User: My target is a DUF2199 domain-containing protein from Gammaproteobacteria, possibly a single domain: MLAFREKIVKCGCCGKDIGEIVFDKSYKMPDEIWNLSKTEKEERAQIDSDLCRLDDRYFIRGVAYLPVNGTDNSYGWGIWAEVSQEDFFDYVENYEEDNSTKPKFFGLVANVIPSYENTIGLELTVQLGSETQRPEFYFTDPMHLLTKEQAEGISIEKVHSFSSNKS

The starting design is a 65-residue minibinder: PPLEYYRRYFDAIDAGEKIDGPPSPDKKLSPEEKRAVAIANAGGDDDDDTVSFLEYLLRYLAALR

Predicted starting complex, target first:
């Protein structure tokens, strides 16, 4: 099933109904591909909702969840990770299978996330999902705020701030 | 609904938007859905014989065997 349309209720910093708060933000492609001209995209890249190539580099789309403290919800960052050719083609070959028991593998964040510094190249591990689930990403750099926040959670006020960021 | 997702995806590309529209980032598109997106990216003409990137890769891997 494709993503359902989310209803938005005004997310106040003062405890409004969280059932209508926007709990995700996703990027269509790796930033390095996005920033190419149309001609360069056509010549150097192949672009898909879940799989991208740029020259001899490969990218998969996944979700990094940040727990939202005081709620049963997590905020979902839909981002891209650069992965090895071997891991990319293994994912492709088993795309329609339940891969949730496969070992995690290494990846690098491929999007600028405006709320954070220095996200391009940030290290993560990839946990593949079921037949219909995108990979889940876990940050591993102990010096980066995203790693701390993924382990400790974020405030609902911070979730609200993500909606106000452009791009 | 899959059709609305594809329409918003194209609208966002045409408008130069980097942010994807759908509210469920954790569900990957099926091969059939990817085919529909590939057709739409090629202008929507049923006469165009296009394949998704996934289908292209699977054919490539099969040819190597």
């Amino acid at each position: 099933m494709l993503a359902f349309r989310e209803k938005i209720v005004k997310c106040g910093c003062c405890g409004k109904d969280i059932g209508e708060i926007v709990f995700d933000k996703s990027y269509k492609m790796p930033d390095e591909i996005w920033n190419l001209s149309k001609t360069e995209k056509e010549e150097r890249a192949q672009i898909d909702s879940d799989l991208c190539r740029l020259d001899d580099r490969y990218f998969i789309r996944g979700v990094a969840y940040l727990p939202v403290n005081g709620t049963d919800n997590s905020y979902g960052w839909g981002i891209w990770a650069e992965v090895s050719q071997e891991d990319f083609f293994d994912y492709v070959e088993n795309y329609e299978e339940d891969n949730s028991t496969k070992p995690k593998f290494f990846g690098l964040v491929a999007n600028v996330i405006p709320s954070y510094e220095n996200t391009i190249g940030l290290e993560l591990t990839v946990q593949l999902g079921s037949e219909t689930q995108r990979p889940e990403f876990y940050f591993t750099d102990p010096m980066h705020l995203l790693t701390k926040e993924q382990a400790e959670g974020i405030s609902i006020e911070k979730v609200h701030s993500f909606s106000s960021n452009k791009s | 609904p899959p059709l609305e997702y594809y329409r918003r995806y194209f609208d966002a590309i045409d408008a130069g938007e980097k942010i994807d529209g759908p509210p469920s980032p954790d569900k990957k598109l099926s091969p059939e859905e990817k085919r529909a997106v590939a057709i739409a990216n090629a202008g929507g003409d049923d006469d165009d014989d296009t394949v998704s990137f996934l289908e292209y890769l699977l054919r490539y891997l099969a040819a190597l065997r």

How does it sit?

Model: All structures and outcomes here are computed predictions, not measurements. The binder's long loop follows the target backbone, with K18 and D20 forming salt bridges to target D31 and R61. In helix 2, K34 pairs with target D48 and D50. Helix 3 lays F53, L54, L57, L58 and L61 across a patch including target L51, F88, F89 and V92.

User: What does K28R+E33D do?

Model: Predicted affinity is far lower. The binder's loop residue K28 fits against target Y95, T132, Q133 and R134, while E33 has no stable partner. The variant cannot be placed reliably; arginine may fit poorly, but neither edit is isolated.

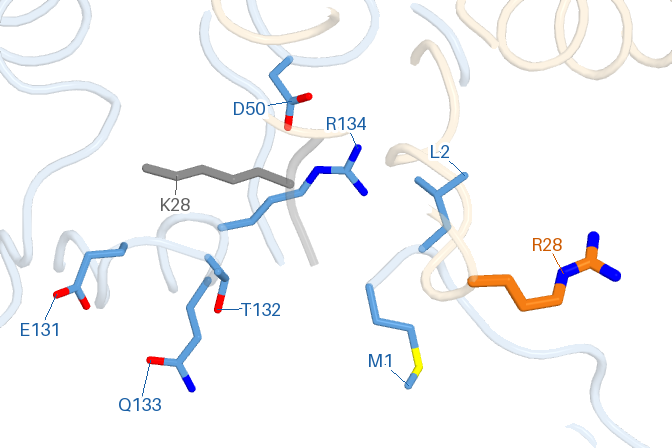
Binder K28R overlaid on the earlier pose near target T132 and R134, with the old side chain gray, the new orange and target residues blue. Only one of the repeated predictions is pictured each time, with dashes for its possible hydrogen bonds; only those that persist from model to model count as bonds in the text.

User: And K27R+K34L+L58R?

Model: The calculation strongly disfavors it and finds no dependable pose. Leucine cannot replace K34's salt bridges, a plausible cost, though the loop and helix 3 change too.

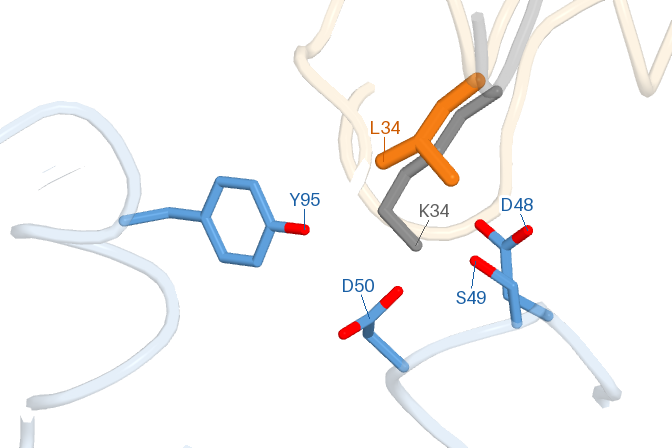
Binder K34L beside target D48, D50 and Y95.

User: What about E17L+E33P+L58K?

Model: By the model, it is much less likely to bind. Its placement is uncertain. Proline may distort helix 2, and lysine puts a charge where L58 touches target V92.

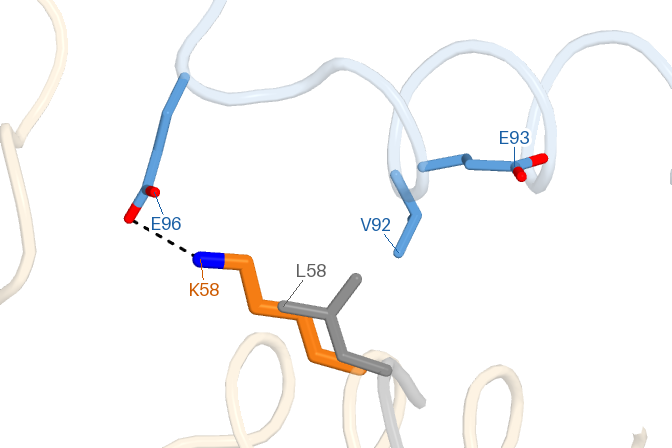
Binder L58K near target V92, E93 and E96.

User: E17D+I19R+L57F?

Model: The predicted effect is negative. D17 keeps a backbone hydrogen bond to target K28, and F57 reaches target Q46 and L51. However, R19 loses target Y27 and approaches target K25, suggesting charge repulsion.

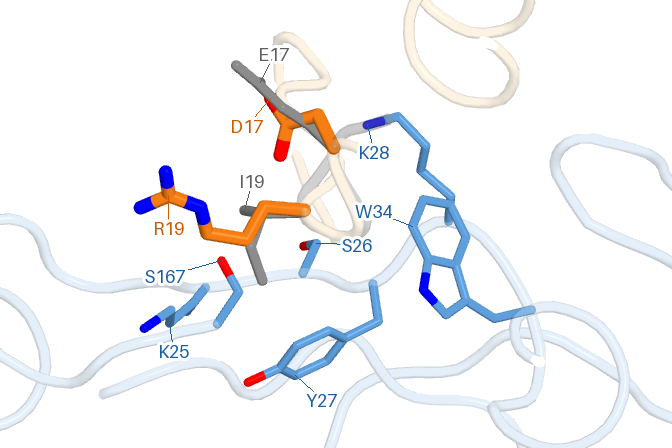
Binder I19R and E17D near target K25, Y27 and K28.

User: How does Y9E+D14A fare?

Model: Predicted affinity is higher, making this the running best. In helix 1, position 9 leaves target K28 to graze target I47 and D48, while A14 brushes target W34 and K41. These faint contacts do not readily explain the gain.

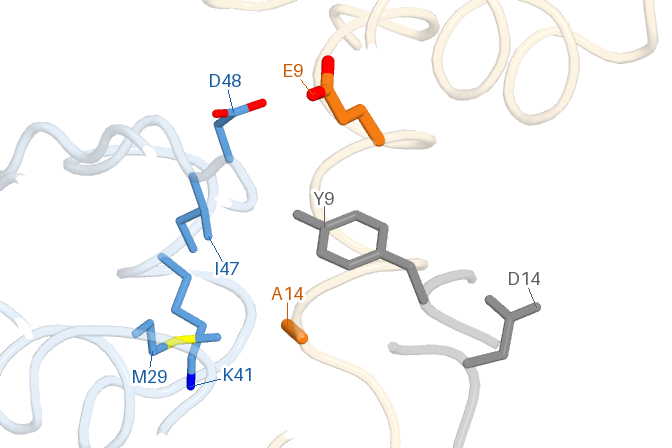
Binder Y9E and D14A near target K41, I47 and D48, with the old binder overlaid on the new pose.

User: From there, E9Q+D26L?

Model: The predicted effect is strongly negative. No reliable pose emerges. Leucine cannot make the side-chain hydrogen bond from loop residue D26 to target Y65, although E9Q could also be responsible.

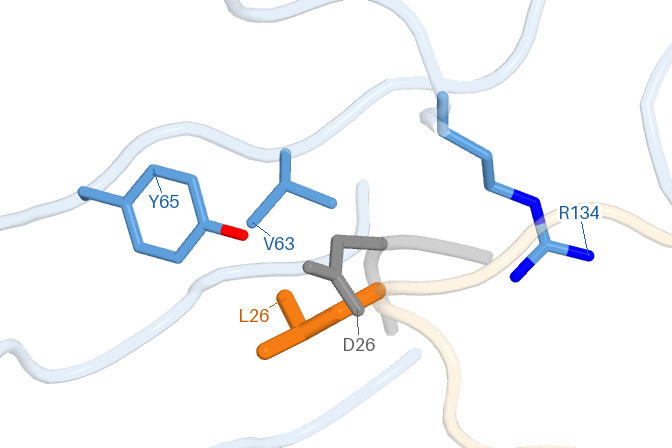
Binder D26L beside target V63, Y65 and R134.

User: E9Y+I13L+K34Y?

Model: This variant is disfavored by the calculation. The binder shifts, and positions 9 and 13 disengage. Y34 hydrogen-bonds to target D48, but probably cannot make up for the lost salt bridges.

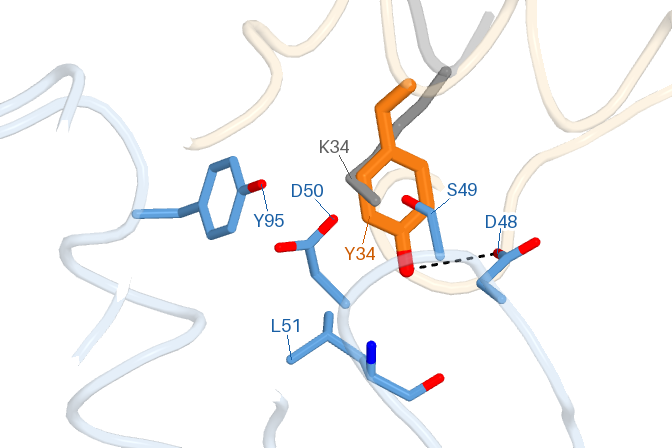
Binder K34Y beside target D48, D50 and Y95.

User: What happens with I19E+L58R+Y60E?

Model: The model rates it more likely to bind, so all three edits carry forward. R58 trades nonpolar contact for hydrogen bonds to the backbone of target V92 and E93, plus a salt bridge to target E96. E60 leaves target F89 to pair with target R53, and E19 stays beside target K25. Better charge matching is a plausible shared explanation.

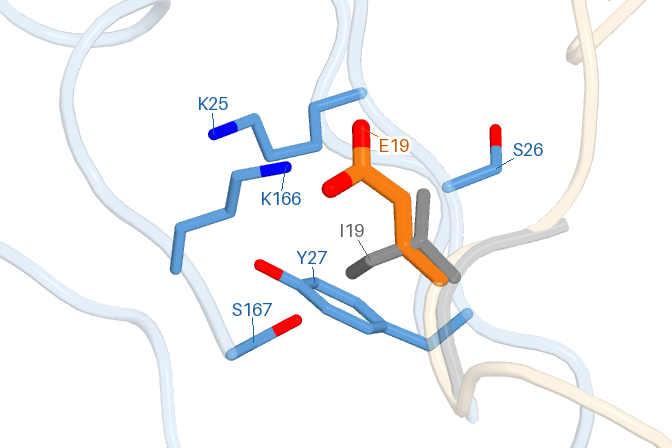
Binder I19E near target K25 and Y27.

User: R7E+E17A+L57Y?

Model: Predicted affinity is much lower. The pose moves, position 7 leaves target E42, and A17 loses the backbone bond to target K28. Y57 reaches further, to target Q46, L51 and R53, so added contact alone is no guarantee.

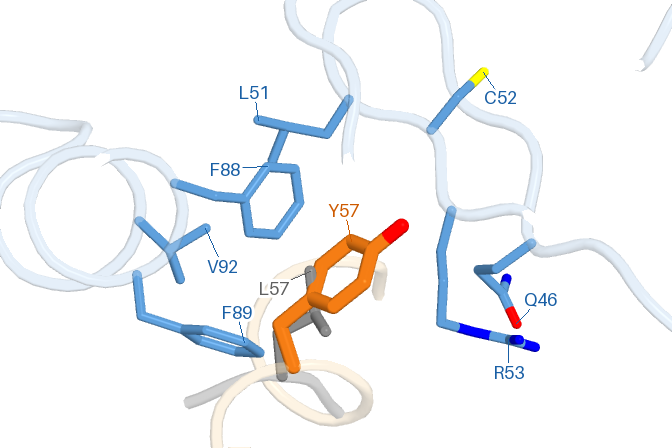
Binder L57Y among target Q46, R53, F88 and F89.

User: F10I+I13L+R58L?

Model: The calculation disfavors it. I10 loses target M29, I33 and A45, while L13 no longer rests against target K28, keeping only the backbone bond. L58 gives up arginine's hydrogen bonds and salt bridge. Any of these could contribute.

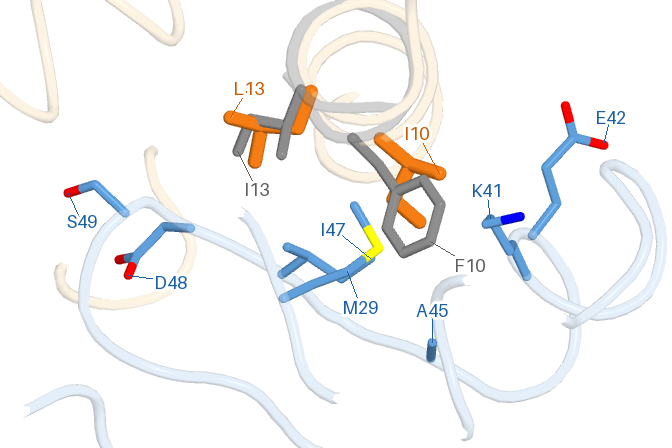
Binder I13L and F10I near target M29, K41 and I47.

User: How about E19Y+S24W+L57F?

Model: Binding is less likely, by the model. Y19 still touches target K25 but lacks a complementary charge. W24 gains a backbone bond to target R134 and F57 spreads toward target R53, yet helix 1 loses contact with target I33 and E42.

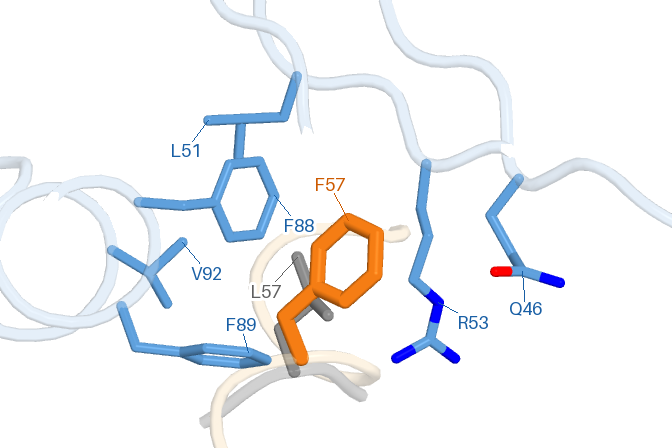
Binder L57F among target L51, R53, F88 and F89.

User: E9Q+K34R?

Model: It has a large negative predicted effect. R34 retains the salt bridges to target D48 and D50, but Q9 leaves target D48 and binder F10 loses target M29 and I33. Preserving the charge at position 34 does not ensure that the wider fit survives.

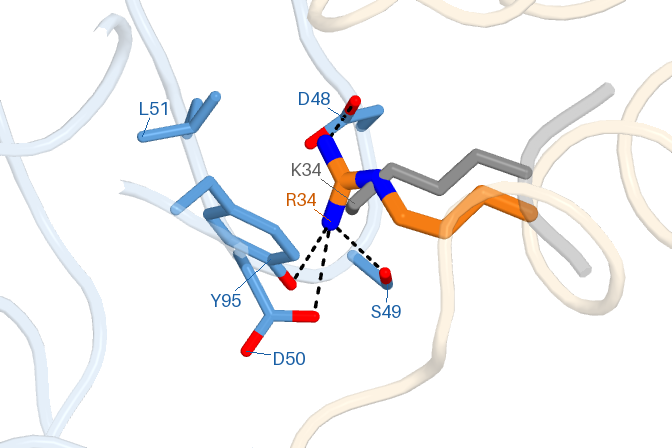
Binder K34R beside target D48, S49, D50 and Y95.

User: P2F+K18R+L29M?

Model: Predicted affinity is essentially unchanged, and the running best stays. Position 2 remains unengaged, R18 preserves the salt bridge to target D31, and M29 keeps the backbone bonds to target D50 and Y95.

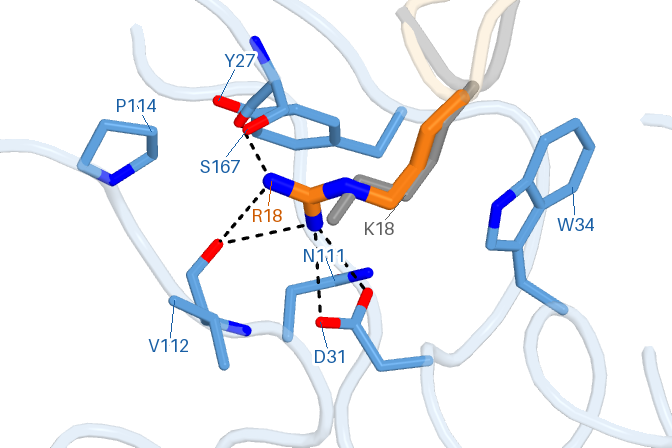
Binder K18R near target Y27, D31 and W34.

User: F10Q+K34E+R58L?

Model: The variant has lower predicted affinity. Q10 abandons the patch around target I47, E34 faces the like charges of target D48 and D50, and L58 cannot pair with target E96. Each is a plausible cost.

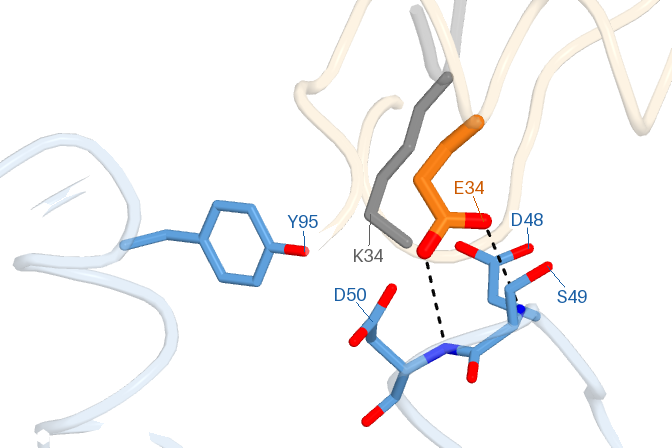
Binder K34E beside target D48, S49 and D50.

User: What about F10I+E32A+T50V?

Model: The calculation favors it, and it becomes the running best. The smaller I10 keeps target K41, A45 and I47, while binder D11 and A14 settle against target E42 and K41. Positions 32 and 50 have no lasting target contact before or after, so their influence may be indirect. F10I also appears in a disfavored variant and cannot take sole credit.

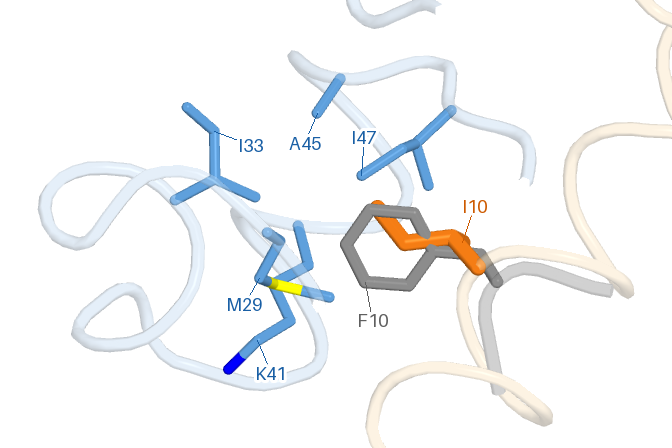
Binder F10I near target K41, A45 and I47.

User: K27I+P31A+K34R?

Model: By the model, binding is far less likely. I27 keeps its backbone bond to target R134, but A31 loses target Y95. R34 holds its salt bridges without the hydrogen bond to target S49, hinting that shape matters alongside charge.

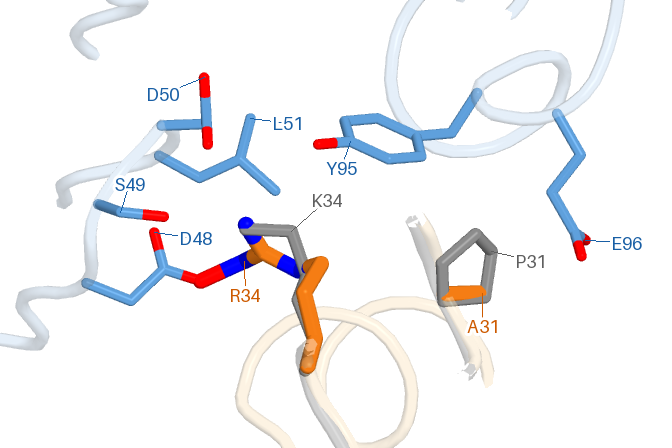
Binder K34R and P31A near target D48, D50, Y95 and E96.

User: K27W+F53W+L61N?

Model: This combination is strongly disfavored by the calculation. W27 adds contact with target T132, and N61 hydrogen-bonds to target E93. W53, however, loses target I47, L51 and C52, perhaps because it is too bulky to sit as phenylalanine does.

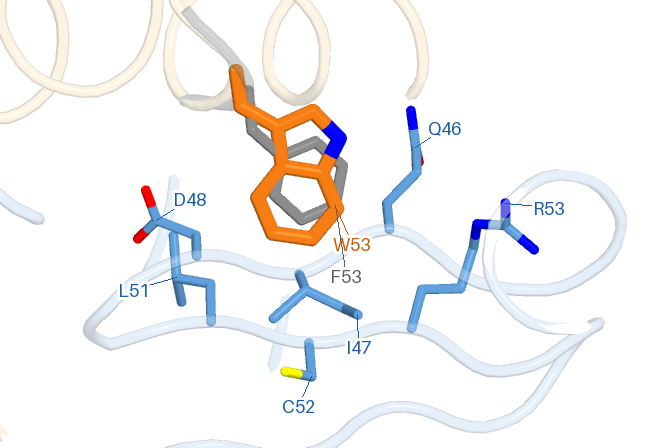
Binder F53W near target Q46, I47, L51 and C52.

User: E9Q+K27Q+L57I?

Model: Predicted affinity comes out far lower. Q9 exchanges target D48 for a bond to the backbone of target I47, and Q27 keeps its backbone bond. I57 loses target F88, possibly because its branching changes its reach.

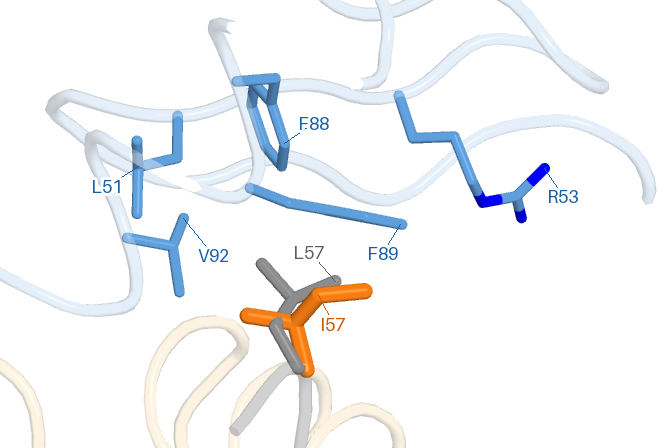
Binder L57I beside target F88, F89 and V92.

User: E9V+L61I?

Model: Here the predicted effect is negative. I61 adds target V92, but V9 leaves target D48 and binder I10 loses target A45 and I47. A looser helix 1 may outweigh the added contact.

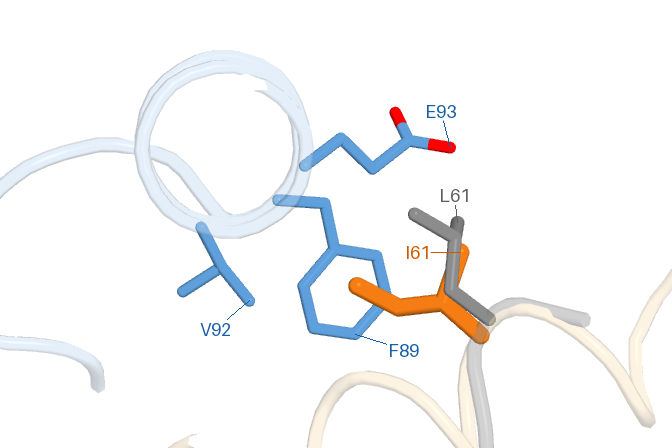
Binder L61I beside target F89, V92 and E93.

User: Which design is best overall?

Model: The one carrying Y9E+F10I+D14A+I19E+E32A+T50V+L58R+Y60E. Its predicted affinity is far higher than the starting design's, and its interface is modelled with confidence.

Its sequence is: PPLEYYRREIDAIAAGEKEDGPPSPDKKLSPAEKRAVAIANAGGDDDDDVVSFLEYLRRELAALR

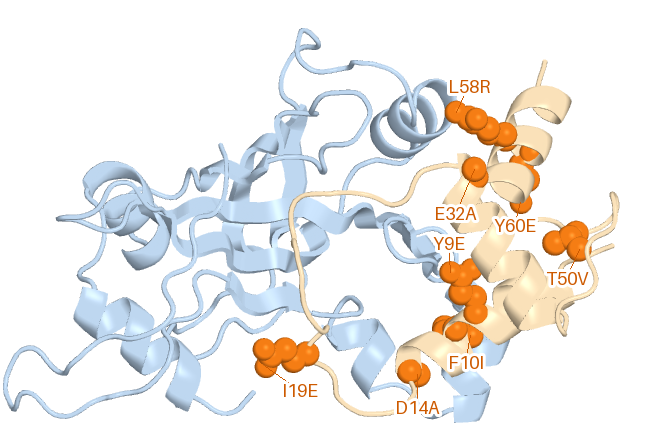
The final complex, with the target pale blue, the binder pale orange and side chains that differ from the start as orange spheres.

User: What does this target want from a binder?

Model: The predictions favor snug nonpolar contacts bordered by matched charges, although every variant combines edits, so individual preferences are inferences. On helix 3, they favor F53, L54, L57 and L61 against the patch around target L51, F89 and V92, with R58 and E60 pairing with target E96 and R53. On helix 1, they favor I10 and I13 against target I47. E9 also seems worth keeping: every variant replacing it is disfavored, though its contacts do not show why.

Between those helices, the favored design keeps the loop's backbone hydrogen bonds, a positive residue at 18, acids at 19 and 20, and lysines at 28 and 34, the latter facing target D48 and D50. The predictions argue against replacing either lysine, even with arginine, and against a positive charge at 19, tryptophan at 53, or an aromatic ring or isoleucine at 57.